# Designing a minibinder for a YkgJ family cysteine cluster protein

The target was a bacterial YkgJ family cysteine cluster protein.

Target sequence: MRKPQRTAGPVTRLDDPATWIRHSRRMCLDCSAACCRLPVEVAAGDLVRMGLMAACELEGDLRPVARRLTKQGVIDHFHCRTGIFTLARMASGDCRFLDPGTRLCTIYQQRPDTCRNHPQVGPRTGHCAFSPKRLAGSTSRPAAPIVKIRHPG

Starting binder sequence: MLKKLSLEEIREKFIKVFEVLSEKYPGIGGANFNPQQAEILFNFLKRELKKNPKKFKKYWDILKEYYKSQGIPEEALEEIYKVLKEFKEEAQ

Here is the predicted structure of the unmutated complex.
């Protein structure tokens, strides 16, 4: 039986979905959480699940919520017509909820639907920017805003 | 002695109730009952019920259904309601 080729062929680049590979669940065991370096769109309901918004705030105008979250550095964009927020990334390019040491999501059970459904939701359906752990600390840069996990609704 | 509370007293009760519930429900309490959630909820109710006091029931129904979906038991909902009803007086 042939061994899986984990580093043969082209290196995936976070900012180029054409380089992404077909996802399988077991790849995440050996991944340095590359998808947590993508900008992520979320809805207000996701923010409630994440503990960043109270459920009754769903009834009112979302602009005060967006102002609060922007001031706190949690989001970097709010699209008023759609009610969609874009989560901010740290200067490192990582999601603020990613533990830099363990590379595990600190709010895993409260993840937004966008993250729960990646890579079926994402810039290239079914494909991910798999980043093997032995290559952690490579020079790959954060994805540009156009390469993001869009909210599906 | 009248039971009417100042807004600051209501805020202090929100913080206290959330602290107790956070300890009692450690898994789900972190997202639902942390001090930031208490502040968010207090500020929202202060602002929105001043504008439209009749919406108290709607806000409570939304909160109640959300907490139930998180597995929060009825006795905890009653403790939260005891604090929230202080805003209800302005809605009557």
């Amino acid at each position: 039986m042939r061994k899986p080729q984990r580093t043969a062929g082209p290196v995936t680049r976070l900012d180029d979905p054409a380089t992404w590979i077909r996802h399988s669940r077991r790849m995440c065991l050996d991944c340095s959480a590359a998808c947590c370096r993508l900008p992520v769109e979320v809805a207000a309901g996701d923010l409630v699940r994440m503990g960043l918004m109270a459920a009754c705030e769903l009834e009112g105008d979302l602009r005060p919520v967006a102002r609060r979250l922007t001031k706190q550095g949690v989001i970097d964009h709010f699209h008023c017509r759609t009610g969609i927020f874009t989560l901010a990334r740290m200067a490192s390019g990582d999601c603020r909820f990613l533990d830099p040491g363990t590379r595990l999501c600190t709010i895993y059970q409260q993840r937004p639907d966008t993250c729960r459904n990646h890579p079926q939701v994402g810039p290239r359906t079914g494909h991910c920017a798999f980043s093997p752990k032995r290559l952690a600390g490579s020079t790959s840069r954060p994805a540009a805003p156009i390469v993001k996990i869009r909210h599906p609704g | 002695m009248l039971k009417k509370l100042s807004l600051e007293e209501i805020r202090e009760k929100f913080i206290k109730v959330f602290e107790v519930l956070s300890e009692k429900y450690p898994g789900i309490g972190g997202a639902n009952f942390n001090p930031q959630q208490a502040e968010i909820l207090f500020n929202f109710l202060k602002r929105e019920l001043k504008k439209n006091p009749k919406k108290f029931k709607k806000y409570w129904d939304i909160l109640k259904e959300y907490y139930k979906s998180q597995g929060i038991p009825e006795e905890a909902l009653e403790e939260i309601y005891k604090v929230l009803k202080e805003f209800k007086e302005e809605a009557q």

All structures and binding outcomes here were predicted by computer, and none was measured.

## Helices 2 and 3 along the target's Ala54–Glu59 stretch

According to the prediction, the Phe44→Ala variant bound the target far worse than the parent sequence. Phe44, on the binder's helix 2, had rested against the target's Cys56 and Glu57, whereas alanine reached only Glu57. The interface also shifted: the binder's Arg47 gained a salt bridge to Glu57, but its Gln37 lost a hydrogen bond to the backbone of target Gly51. A methyl group probably could not replace the ring's broad surface.

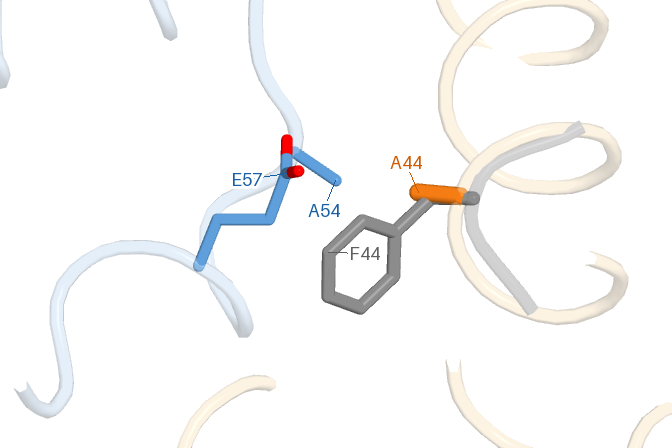
Phe44→Ala near target Ala54 and Glu57, with the old binder laid onto the new pose; in close-ups the old side chain is gray, the new one orange and the target blue. In every panel, a dashed line is a polar contact in that particular model; a bond that most other predictions lack is treated as absent in the text.

Had Phe44→Pro been adopted, the predicted hold on the target would have been much weaker. No reliable bound arrangement emerged. Proline removed the ring that had covered target Cys56 and Glu57 and, lacking a backbone NH, may also have distorted the helix.

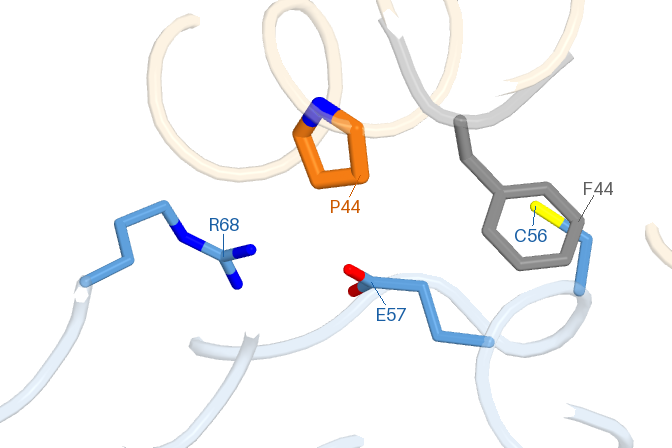
Phe44→Pro with target Cys56, Glu57 and Arg68.

With Tyr66→Leu, on helix 3, computed binding deteriorated sharply. The tyrosine had lain against the target's Val48 and Ala55 and hydrogen-bonded to the Val48 backbone. Leucine only grazed Ala55, suggesting that hydrophobicity was not enough without the tyrosine's reach or hydroxyl.

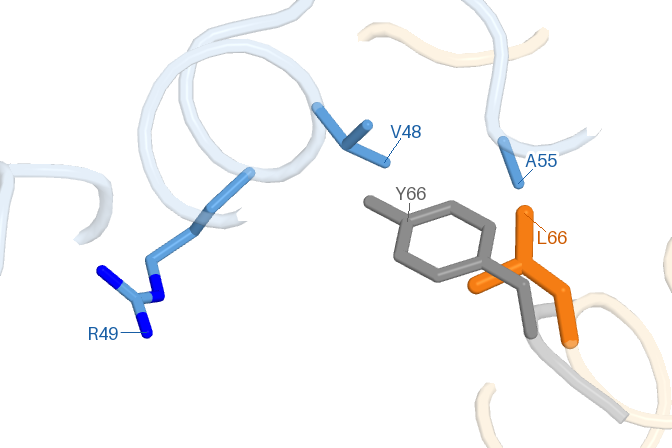
Tyr66→Leu with target Val48, Arg49 and Ala55.

In the Ile40→Asp variant, the binder's modelled hold was essentially unchanged. Isoleucine had touched the target's Ala54, Glu57 and Arg68 from helix 2. Aspartate kept only Arg68 but formed a salt bridge with it, while binder Ala31 met target Gln110. These gains may have offset the lost packing, and the parent sequence stayed as it was.

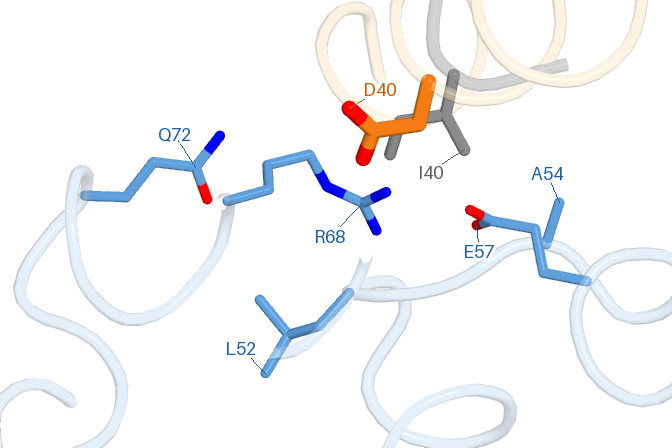
Ile40→Asp with target Ala54, Glu57 and Arg68.

Introduced into helix 3, Ile62→Ala improved the predicted affinity. Isoleucine had contacted the target's Ala55, Cys56 and Glu59, and alanine retained just Glu59. Fewer contacts do not by themselves explain a gain, but the branched side chain may have been crowding the target, and alanine also suits a helix well. This variant became the parent sequence.

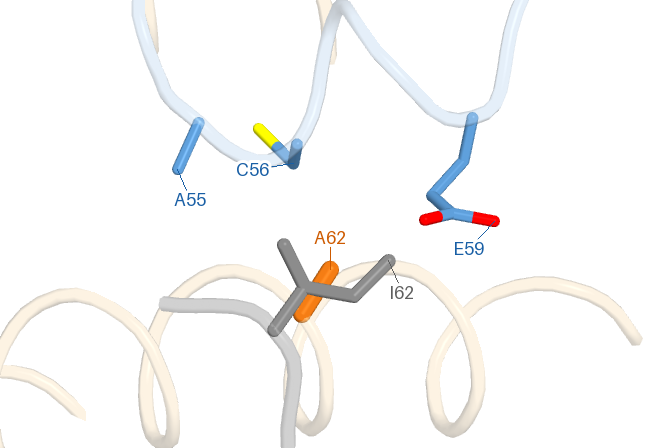
Ile62→Ala with target Ala55, Cys56 and Glu59.

Next came Phe44→Tyr/Lys58→Tyr, for which predicted binding worsened greatly. The complex could not be modelled with confidence. One replacement added a hydroxyl to the ring beside target Cys56 and Glu57, and the other removed a positive charge from helix 3, opposite target Glu59. This variant alone could not separate their effects.

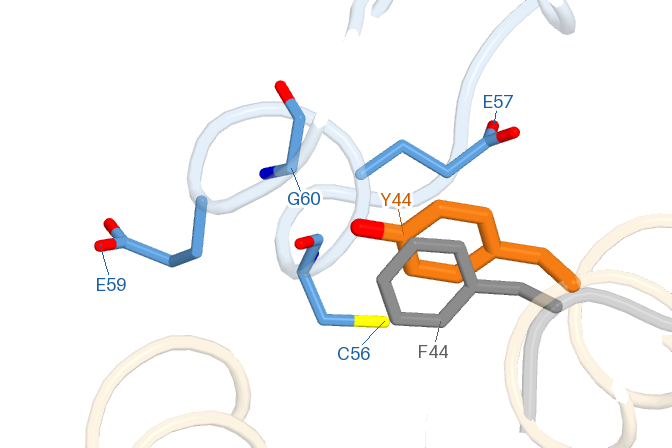
Phe44→Tyr in the double variant, laid onto the earlier pose, with target Cys56, Glu57, Glu59 and Gly60.

## Helix 2, from the target's Gly51 loop to Cys56

The Gln37→Ile variant was predicted to bind far worse than the parent sequence. The glutamine's amide had hydrogen-bonded to the backbone of target Gly51. Isoleucine instead leaned on Gly51, Met53 and Ala54, and binder Ala62 lost touch with target Glu59. An exposed loop backbone offers polar groups that a hydrocarbon cannot satisfy, which probably explains why extra packing did not compensate.

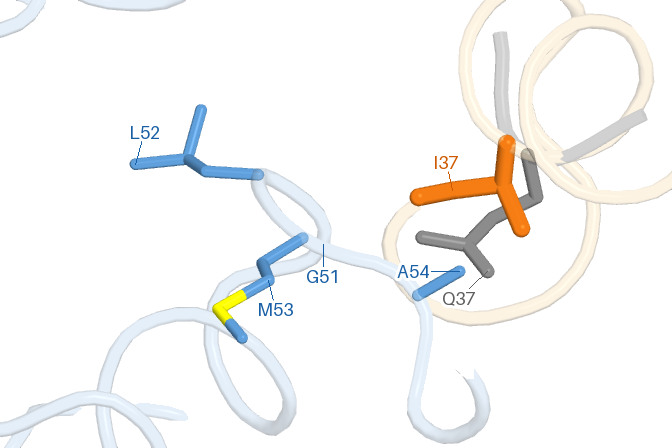
Gln37→Ile with target Gly51, Leu52, Met53 and Ala54.

Adopting Gln36→Asn would have left the target held much more weakly, according to the calculation. Gln36 had made no lasting contact with the target, and asparagine merely brushed Gly51. The contacts did not explain the drop, although asparagine is generally less comfortable within a helix.

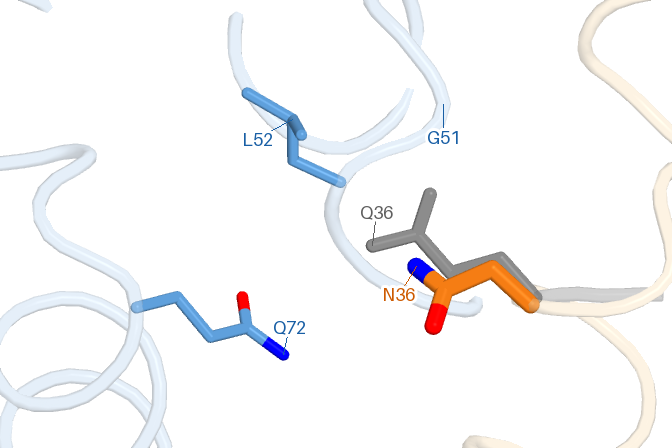
Gln36→Asn with target Gly51, Leu52 and Gln72.

With Gln37→Leu/Phe44→Ile, modelled binding declined. Leu37 traded the hydrogen bond to target Gly51 for packing against Met53, while Ile44 still reached Cys56 and Glu57. Elsewhere in the binder, Asn34 picked up a hydrogen bond to the Gly51 backbone and Ile40 lost target Ala54. The substitute bond and preserved packing may have limited the damage, but neither replacement could be judged separately.

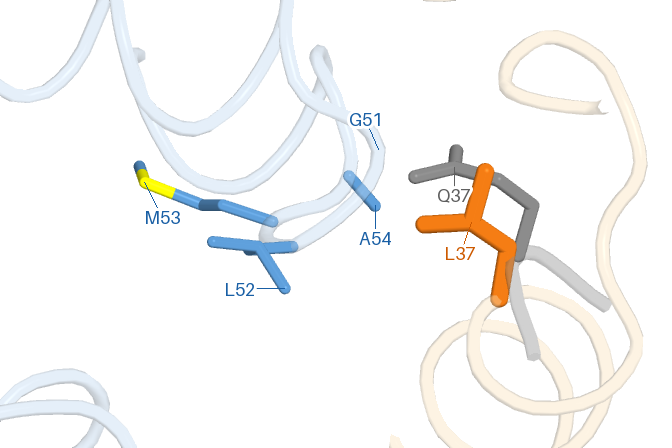
Gln37→Leu with target Gly51, Leu52, Met53 and Ala54.

In the single Phe44→Tyr variant, the binder's predicted grip was far weaker. Again there was no dependable bound structure, so this replacement was enough to account for the earlier double variant's decline, leaving the effect of Lys58→Tyr unknown. The site by target Cys56 and Glu57 apparently lacked either room or a partner for the added hydroxyl.

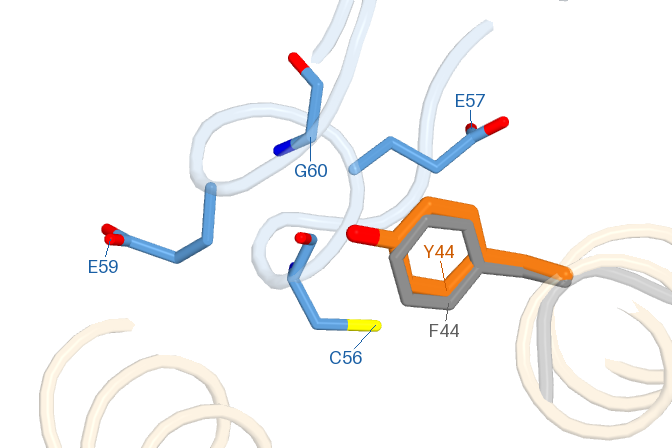
Phe44→Tyr laid onto the earlier pose, with target Cys56, Glu57, Glu59 and Gly60.

## The binder's loops and the helices beside them

Placed in a binder loop, Ile72→Phe compromised the computed affinity. Neither side chain stayed in contact with the target, so any effect was presumably indirect, perhaps through the binder's own packing.

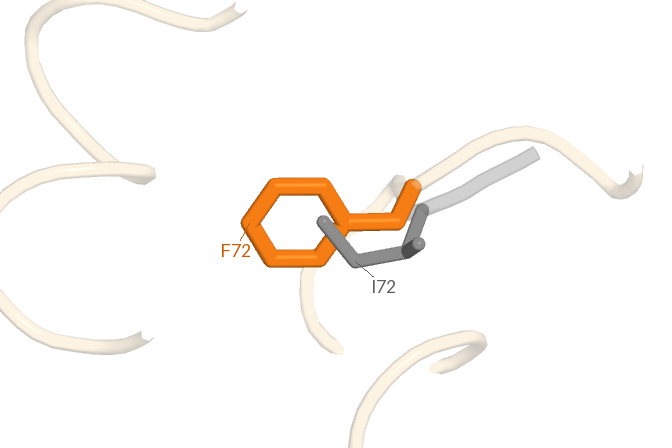
Ile72→Phe, with no target residue close enough to draw.

For Asn32→Leu, in the loop before helix 2, predicted binding worsened drastically. Asn32 had no persistent target contact, yet with leucine the binder could not be placed reliably. Asparagine often shapes turns through local hydrogen bonds, so the loop's conformation may have suffered.

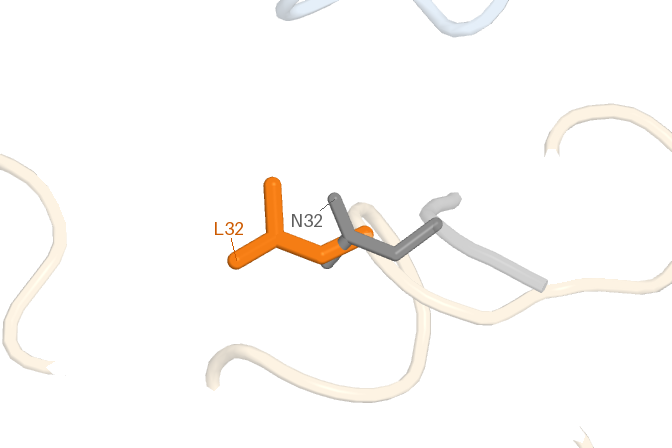
Asn32→Leu, with no target residue close enough to draw.

According to the prediction, the Leu41→Ile variant bound better than the parent sequence. From helix 2, leucine had only skimmed target Cys56, whereas isoleucine settled against both Ala54 and Cys56. Binder Asn32 also gained a hydrogen bond to the backbone of target Val48. Branching closer to the backbone seemingly fitted these small target residues better, and the replacement joined Ala62 in the parent sequence.

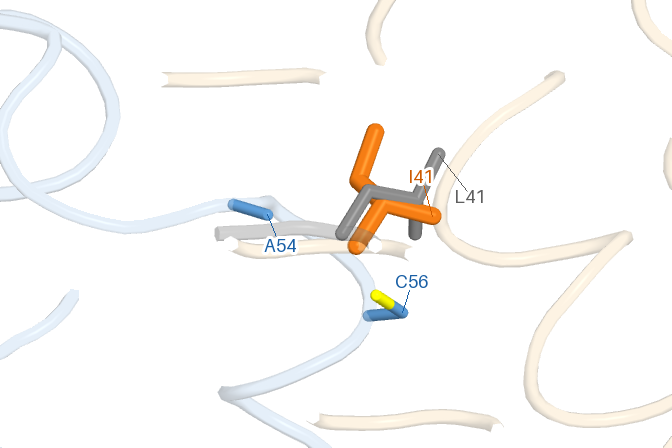
Leu41→Ile with target Ala54 and Cys56.

With Ile28→Pro/Leu84→Ala adopted, the target was expected to be held more tightly. Ile28 had made no regular target contact, but proline at this loop position met target Gln110. Position 84, on helix 4, had no stable target contact before or after. The hydrogen bond to the target's Val48 backbone now came from the backbone of binder Gly30 instead of from Asn32. Proline may have steadied the loop, but neither replacement was tried alone, and both were carried forward.

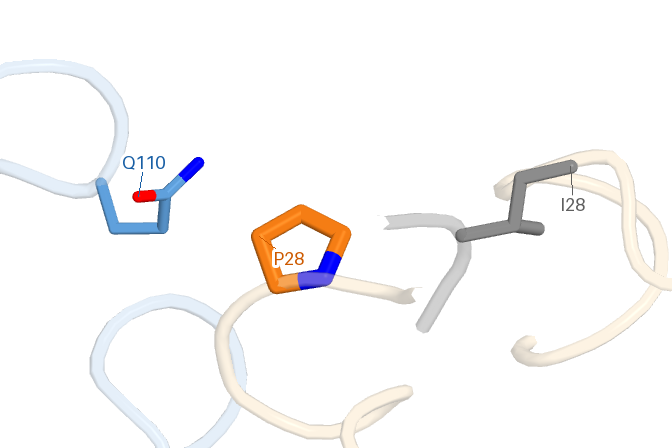
Ile28→Pro with target Gln110, the old binder laid onto the new pose.

## Helix 3 opposite the target's Glu59

With Tyr59→Trp/Ala62→Asn, computed binding deteriorated severely. Trp59 touched target Glu59 as the tyrosine had, while Asn62 replaced alanine's packing there with a hydrogen bond and also reached Ala55. Binder Leu63 gained Ala55 too, but Pro28 lost target Gln110, Gly30 lost its bond to Val48, and Ile41 lost Cys56. The added bulk may have nudged the binder out of position, though the blame could not be assigned to either replacement.

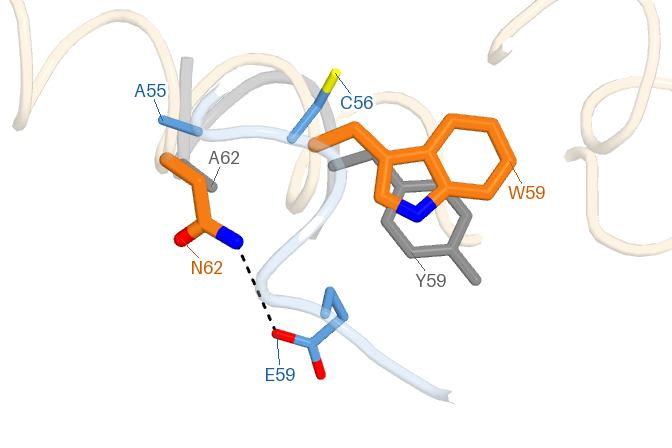
Tyr59→Trp/Ala62→Asn with target Ala55, Cys56 and Glu59.

## The interface as a whole

The best design carried Ile28→Pro/Leu41→Ile/Ile62→Ala/Leu84→Ala. It was predicted to bind far better than the starting binder, with a confidently modelled interface.

Final binder sequence: MLKKLSLEEIREKFIKVFEVLSEKYPGPGGANFNPQQAEIIFNFLKRELKKNPKKFKKYWDALKEYYKSQGIPEEALEEIYKVAKEFKEEAQ

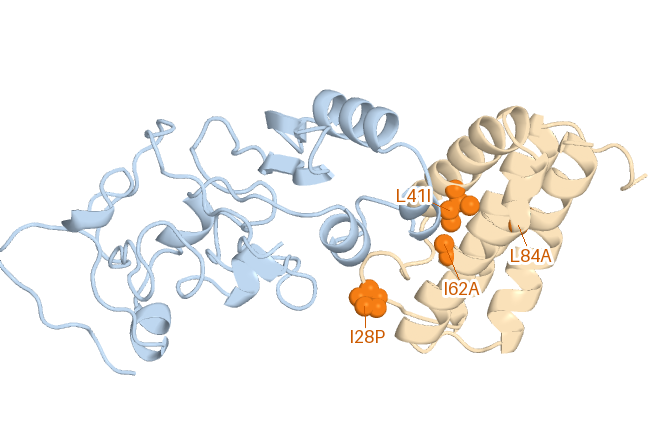
The final complex, with the target pale blue, the binder pale orange and the side chains that differ from the start as orange spheres.

The predictions favored close nonpolar packing around the target's Ala54 to Glu57. That meant phenylalanine at binder position 44, isoleucine at 41, and a small alanine at 62, with Leu63 also covering target Cys56. Position 40 was more tolerant, accepting either isoleucine's packing or aspartate's salt bridge to target Arg68.

Around that patch, they favored a glutamine at binder position 37, hydrogen-bonding to the backbone of target Gly51 and Met53, and a tyrosine at 66, lying over target Val48 and Ala55. In the final model, the binder loop carrying Pro28 and Gly30 engaged target Gln110 and the Val48 backbone. Binder Lys58 paired with target Glu59, although its contribution was never isolated.

The predictions argued against alanine, proline or tyrosine at binder position 44, hydrophobic replacements at 37, leucine at 66, and enlarging 59 and 62 together. They also favored keeping the binder's Asn32, Gln36 and Ile72, which mattered even without steady contact with the target.